User: The target is the sulfur reduction protein DsrE from the TACK group.

Target sequence: MATLKVVIKLLLGPYTFEHSEVAVKIAEKALERGAEVILFLYMDGVHCVKKGQKPREFANIEEKIAQLACRGVKVVACMRCATARGYSLEDVVEGSSFEPLHYFAEHVKSADVVITIGK

Starting minibinder: MYLRKIKGSGSLLALAPTPVTKGTIIIVLRLEQEDERGDDDGDDDEDYVTVWMKPKAALAAIEILEMIDEDILFTIVRAIRFFADLKK

Predicted complex (target, then binder):
């Protein structure tokens, strides 16, 4: 039986709305189900992996994503989106990669489930 | 009121696996604006949550999503389950 492949695309940043929390929860449960998980951060979603987040009244999204990356989730920021916002790899959660848009398209073609969260 | 659960009615579109959907199940849940004007941001990303899946992955998707206590995901799970149950 082939491993289930789940791709999650997140377009919104943390804390203002619940989008990033929902995306992280889906990634966590997919990973617990033994799925291969790719979390693709697009547009303002790239802010979710910015180092140094200090929320007071929210679960820390940076910490959640770091935990997912350590457990084998492929955490990918859109390269154009991240560089446009002034990020380099040293500014983001360790293990994150910056990839061009066609990286996402390739993974969508082979995915079993694709979930897009955002506008 | 910055982190909020999605409540109220939204538009739900559920498409069966047909040649038009290239054999996939597609669920689109959009949050309708209170004043019925959509946000015109020009990106054509009007969807709040879109789920695509191969029919054979439907039960696995349900297992993943139903473990999450979010109202919008319960709505999506119900739509997926409808298509999964049609196999019986």
């Amino acid at each position: 039986m082939a491993t289930l492949k789940v791709v999650i695309k997140l377009l919104l940043g943390p804390y203002t709305f619940e989008h990033s929390e929902v995306a992280v929860k889906i990634a966590e449960k997919a990973l617990e189900r033994g799925a291969e998980v790719i979390l693709f951060l697009y547009m303002d979603g790239v802010h979710c992996v910015k180092k140094g987040q200090k929320p007071r009244e929210f679960a820390n999204i940076e910490e959640k994503i770091a935990q997912l990356a350590c457990r084998g989730v492929k955490v990918v920021a859109c390269m154009r989106c991240a560089t446009a916002r002034g990020y380099s790899l040293e500014d983001v959660v360790e293990g994150s990669s910056f990839e061009p848009l066609h990286y996402f398209a390739e993974h969508v073609k082979s995915a079993d489930v694709v979930i897009t969260i955002g506008k | 009121m910055y982190l909020r659960k999605i409540k109220g009615s939204g538009s739900l579109l559920a498409l069966a696996p047909t040649p038009v959907t290239k054999g996939t199940i597609i669920i689109v849940l959009r949050l309708e604006q209170e004043d019925e004007r959509g946000d015109d941001d020009g990106d054509d990303d009007e969807d709040y949550v879109t789920v695509w899946m191969k029919p054979k992955a439907a039960l696995a998707a349900i297992e993943i999503l139903e473990m999450i206590d979010e109202d919008i995901l319960f709505t999506i799970v119900r739509a997926i389950r409808f298509f999964a149950d049609l196999k019986k």

Model: All structures and binding outcomes here come from computer prediction, not from experiment.

User: What do the binder changes A14N, Y48F and I72R do?

Model: The predicted effect is strongly negative. Y48, in the binder's fourth strand, makes a backbone hydrogen bond with target G118, while A14 and I72 have no steady target contacts. The variant cannot be placed reliably, so the cause is unclear.

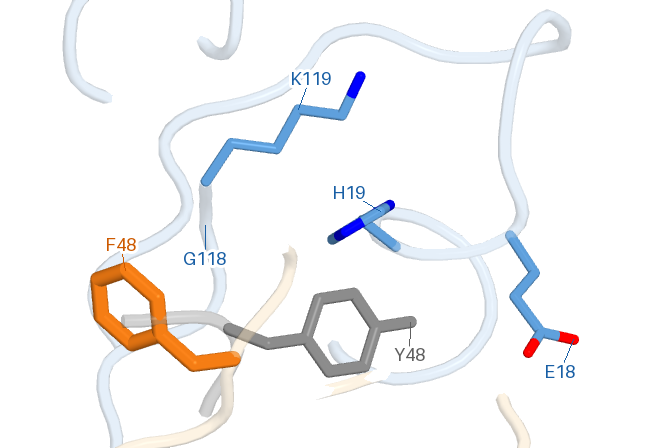
Y48F near target H19 and G118, with the old side chain gray, the new one orange and target residues blue. These views use one predicted model apiece and draw its polar contacts as dashes; the text counts only contacts that most of the models share.

User: What about A60I in the first helix, with E70H in the following loop?

Model: Against the reference, still the starting design, this is a large predicted loss. Position 60 touches target L4 either way. H70 gains a hydrogen bond to target E18 but gives up E70's salt bridge with K25 and contact with V22, possibly a poor trade.

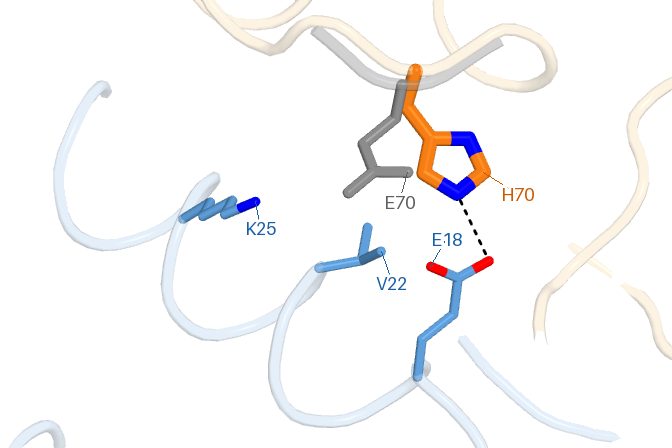
E70H with target E18, V22 and K25.

User: And Y48F, A61D and E70D?

Model: They are predicted to impair binding severely, and no dependable arrangement emerges. A61 grazes target V113, so aspartate may put a charge in greasy surroundings. The shorter D70 might also struggle to reach target K25.

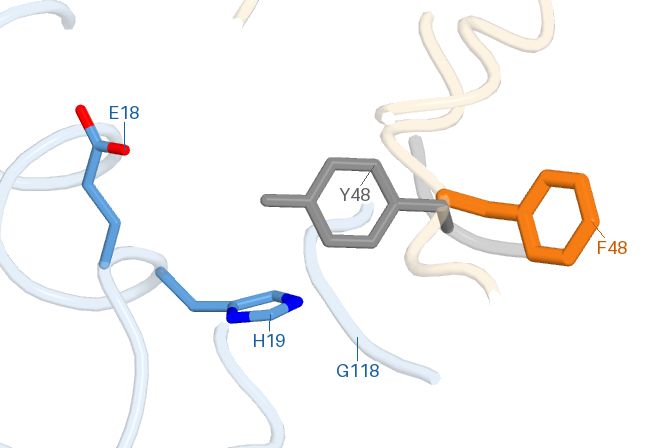
Y48F with target E18, H19 and G118.

User: How do Q33P and W52L, in neighboring numbered strands three and four, fare?

Model: The design underperforms in silico. L52 keeps the backbone bond to target V114, and position 33 has no steady target contact before or after. The contacts offer no explanation, though proline, lacking a backbone NH, may disturb its strand.

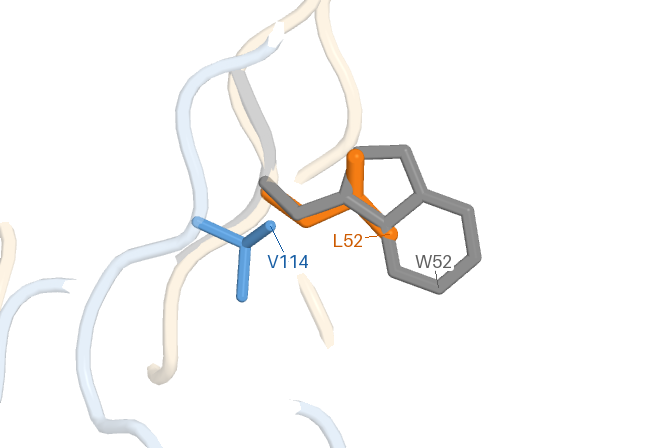
W52L beside target V114.

User: What if Y48F comes with the adjacent D47S?

Model: The predicted effect is neutral, so the reference stays. D47 only brushes target G118 and K119, whereas S47 rests against G118 and hydrogen-bonds to H19. Binder Q33 also gains contact with target F17. F48 keeps its backbone bond, suggesting Y48F alone does not explain the earlier losses.

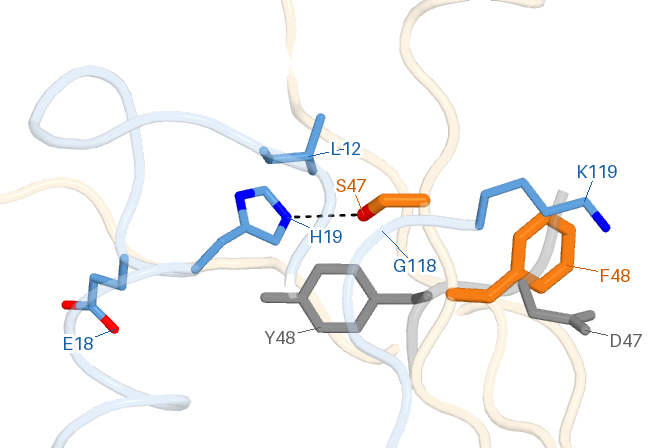
D47S and Y48F near target H19, G118 and K119.

User: What about K5S in the first strand, with A60M and A61M?

Model: Predicted binding is essentially unchanged, and none is kept. S5 loses a faint contact with target E18. M60 reaches beyond target L4 to R33 and A35, and M61 settles against V113. Flexible nonpolar side chains seem to fit here without a net benefit.

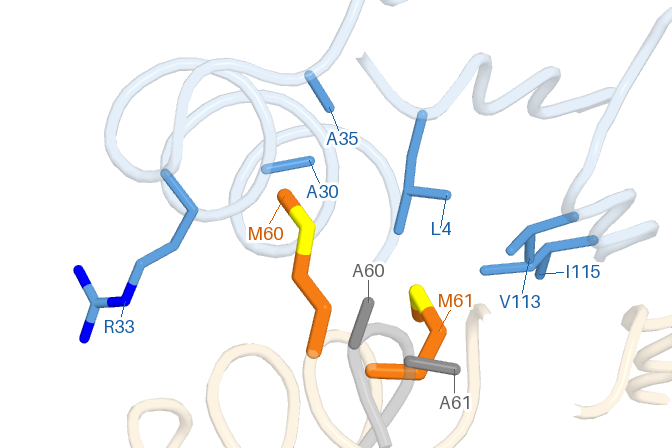
A60M and A61M among target L4, R33, A35 and V113.

User: And E46V in a loop, with A57V in the first helix?

Model: A large loss is predicted, with the binder's position left uncertain. E46 only skims target K119, but A57 lies against D112, where a branched side chain may not fit.

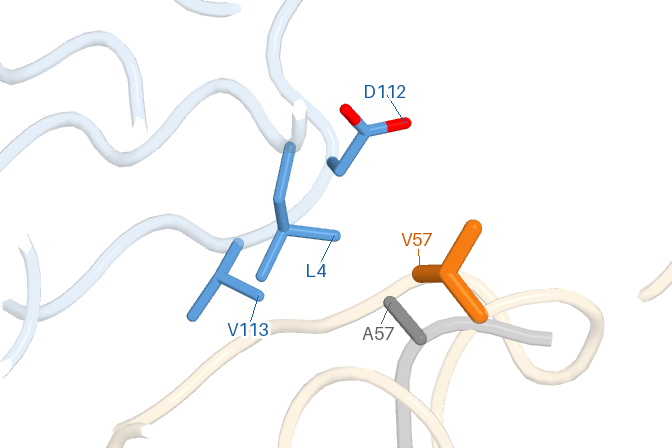
A57V near target L4, D112 and V113.

User: What happens with V51F, W52V and M53R along the fourth strand?

Model: The design badly underperforms in silico and yields no trustworthy complex. In the reference, V51 and M53 meet target I115 and V113, flanking W52's backbone bond. Added bulk or charge could disrupt that hydrophobic fit.

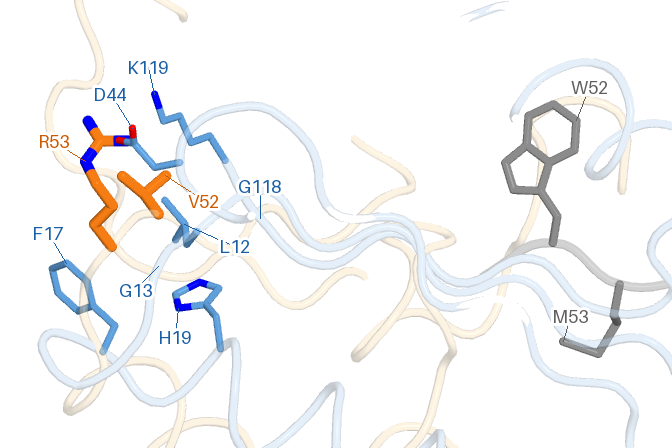
W52V and M53R, with the variant laid onto the earlier design's pose, near target F17, H19 and K119.

User: How about W52T, K56N and A57N?

Model: The predicted effect is sharply negative, without a reliable structure. K56 has no steady target contact. Enlarging A57 beside target D112 again accompanies a loss, hinting at limited room, though W52T could contribute.

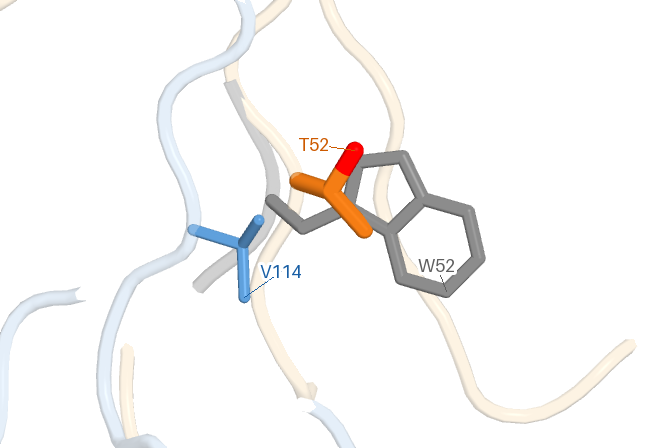
W52T beside target V114.

User: And K54D, A57N and L65R?

Model: These are predicted to impair binding greatly, leaving no credible placement. K54, just past the fourth strand, forms a backbone bond and a salt bridge with target D112, which aspartate could repel. Arginine also brings charge to where L65 meets target I26. Any of the three may be responsible.

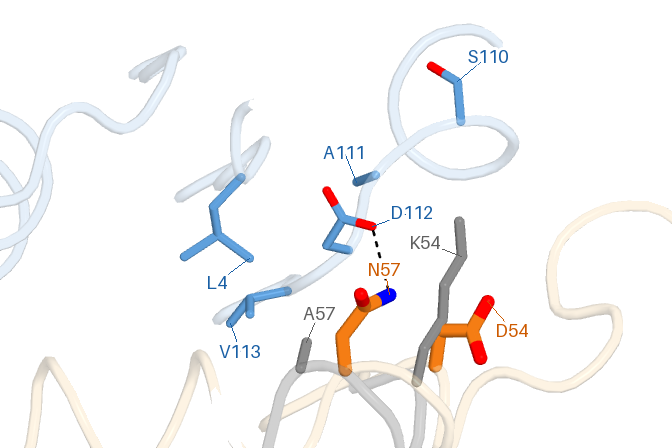
K54D and A57N around target D112 and V113.

User: What does D47S with W52L give?

Model: A predicted gain, making this the new reference. S47 hydrogen-bonds to target H19 and touches G118, L52 retains the backbone bond to V114, and binder Q33 meets target F17. A small, neutral hydroxyl plausibly suits this spot, but both changes have appeared in other pairings without a gain, so neither earns sole credit.

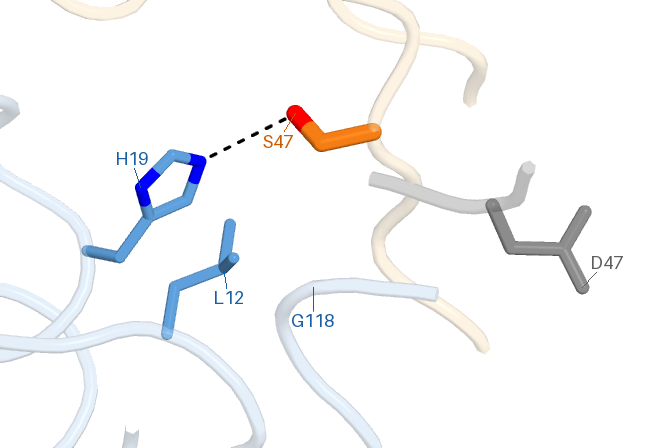
D47S with target L12, H19 and G118, the old binder laid onto the new pose.

User: From there, what about L52M and E63R?

Model: The predicted loss is large. M52 preserves the backbone bond to target V114. In the first helix, E63's salt bridge with target R33 gives way to two arginines side by side, making repulsion the likelier cause.

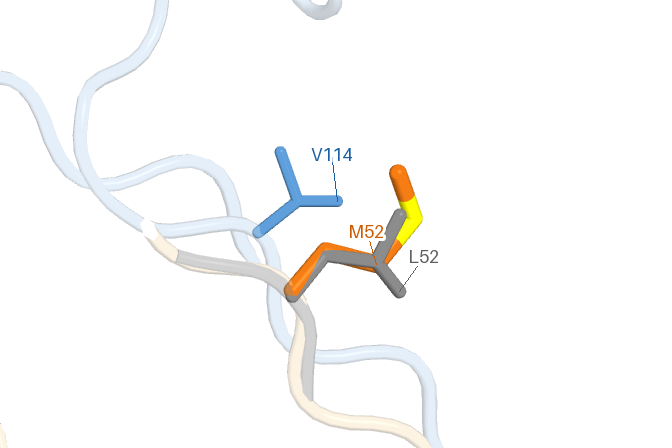
L52M beside target V114.

User: What do V49I, T50R and M67E do?

Model: This design outperforms the reference in silico and replaces it. V49 only grazes the target's strand, while the longer I49 nestles against I115 and I117. R50 keeps the backbone bond to T116. In the first helix, E67 retains M67's contact with target K29 and adds salt bridges to K29 and R33, despite nearby E32. Fuller packing and complementary charge may both help.

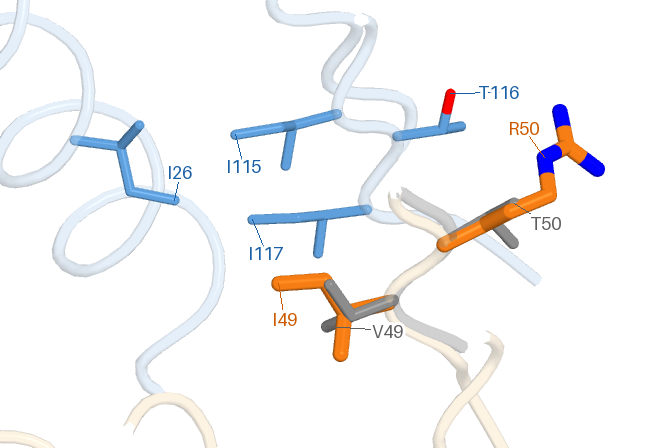
V49I and T50R with target I26, I115, T116 and I117.

User: And V51R with L52V?

Model: The predicted effect is heavily negative, and the binder finds no convincing position. V51 sits against target I115, an unlikely home for arginine. As with V51F, the site may be too snug, but both designs also carry valine at 52.

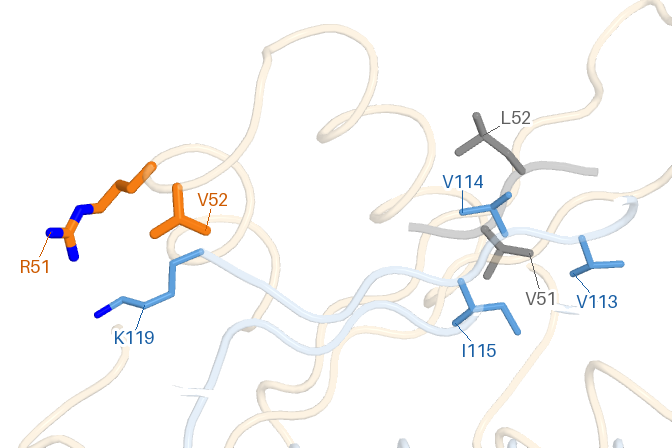
V51R and L52V near target V113, V114 and I115, with the variant laid onto the earlier design's pose.

User: How do S47I and Y48V fare?

Model: They bring a large predicted loss. I47 touches target E18 and H19 but loses serine's hydrogen bond. V48 keeps the backbone bond to G118, yet lacks tyrosine's packing against T116 and G118. The binder shifts, with its Q33 and E34 engaging target E18 in place of K5 and I6. The hydroxyl and ring may help hold the original alignment.

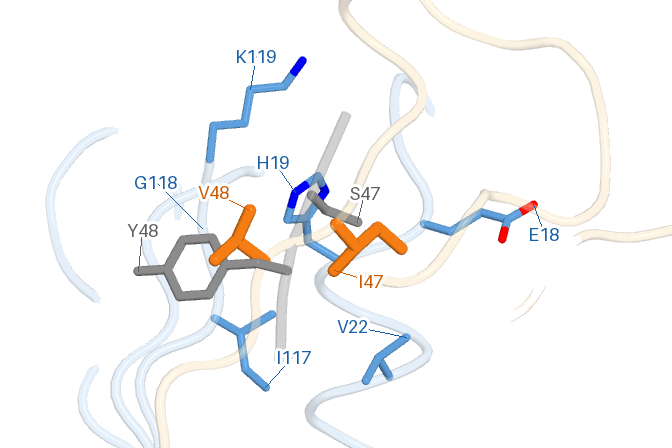
S47I and Y48V near target E18, H19 and G118, the old binder laid onto the new pose.

User: What about E63D, I64V and E67P in the first helix?

Model: Binding is predicted to be badly impaired, with no reliable geometry. The reference uses these positions to engage target K29, A30 and R33. Shorter side chains may fall out of reach, while proline removes a salt-bridging group and could distort the helix.

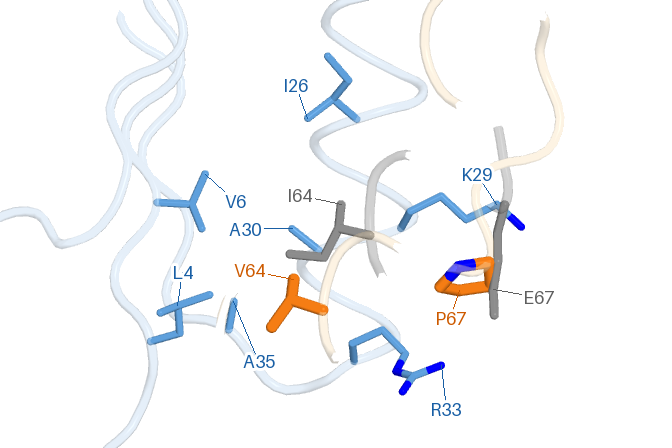
I64V and E67P facing target K29, A30 and R33.

User: And R4K near the N-terminus, with L65F?

Model: The predicted effect is negligible, so neither is kept. K4 touches target F17 as arginine does. F65 adds target I115 to its I26 contact, but binder I64 loses R33 and L73 loses V22, perhaps offsetting the extra packing.

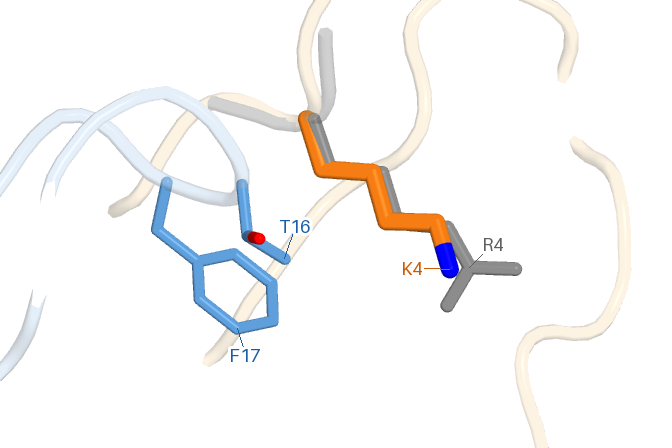
R4K with target T16 and F17.

User: Which design is best overall, and what does this target want?

Model: The best carries D47S, V49I, T50R, W52L and M67E, and is predicted to improve binding over the start.

Its sequence: MYLRKIKGSGSLLALAPTPVTKGTIIIVLRLEQEDERGDDDGDDDESYIRVLMKPKAALAAIEILEEIDEDILFTIVRAIRFFADLKK

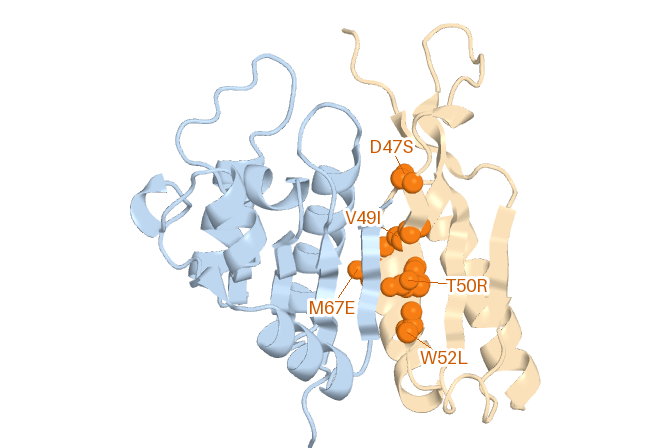
The final complex, with the target pale blue, the binder pale orange and changed side chains as orange spheres.

The predictions favor a binder strand that pairs with the target's, with positions 48, 50, 52 and 54 bonding through the backbone to target G118, T116, V114 and D112. Between them, nonpolar I49, V51 and M53 cover target I117, I115 and V113. A small hydrogen-bonding residue appears to suit 47, and an aromatic one 48.

Hydrophobic binder residues I64, L65, I68 and L73 cover the target helix around I26, while glutamates at 63, 67 and 70 complement its R33, K29 and K25. Binder L3 and I6 meet the region around target F17.

The predictions argue against charge at 51, 53, 61 or 65, a larger residue at 57, reversed charge at 54 or 63, and proline within strands or helices. These remain inferences, since every design combines several changes.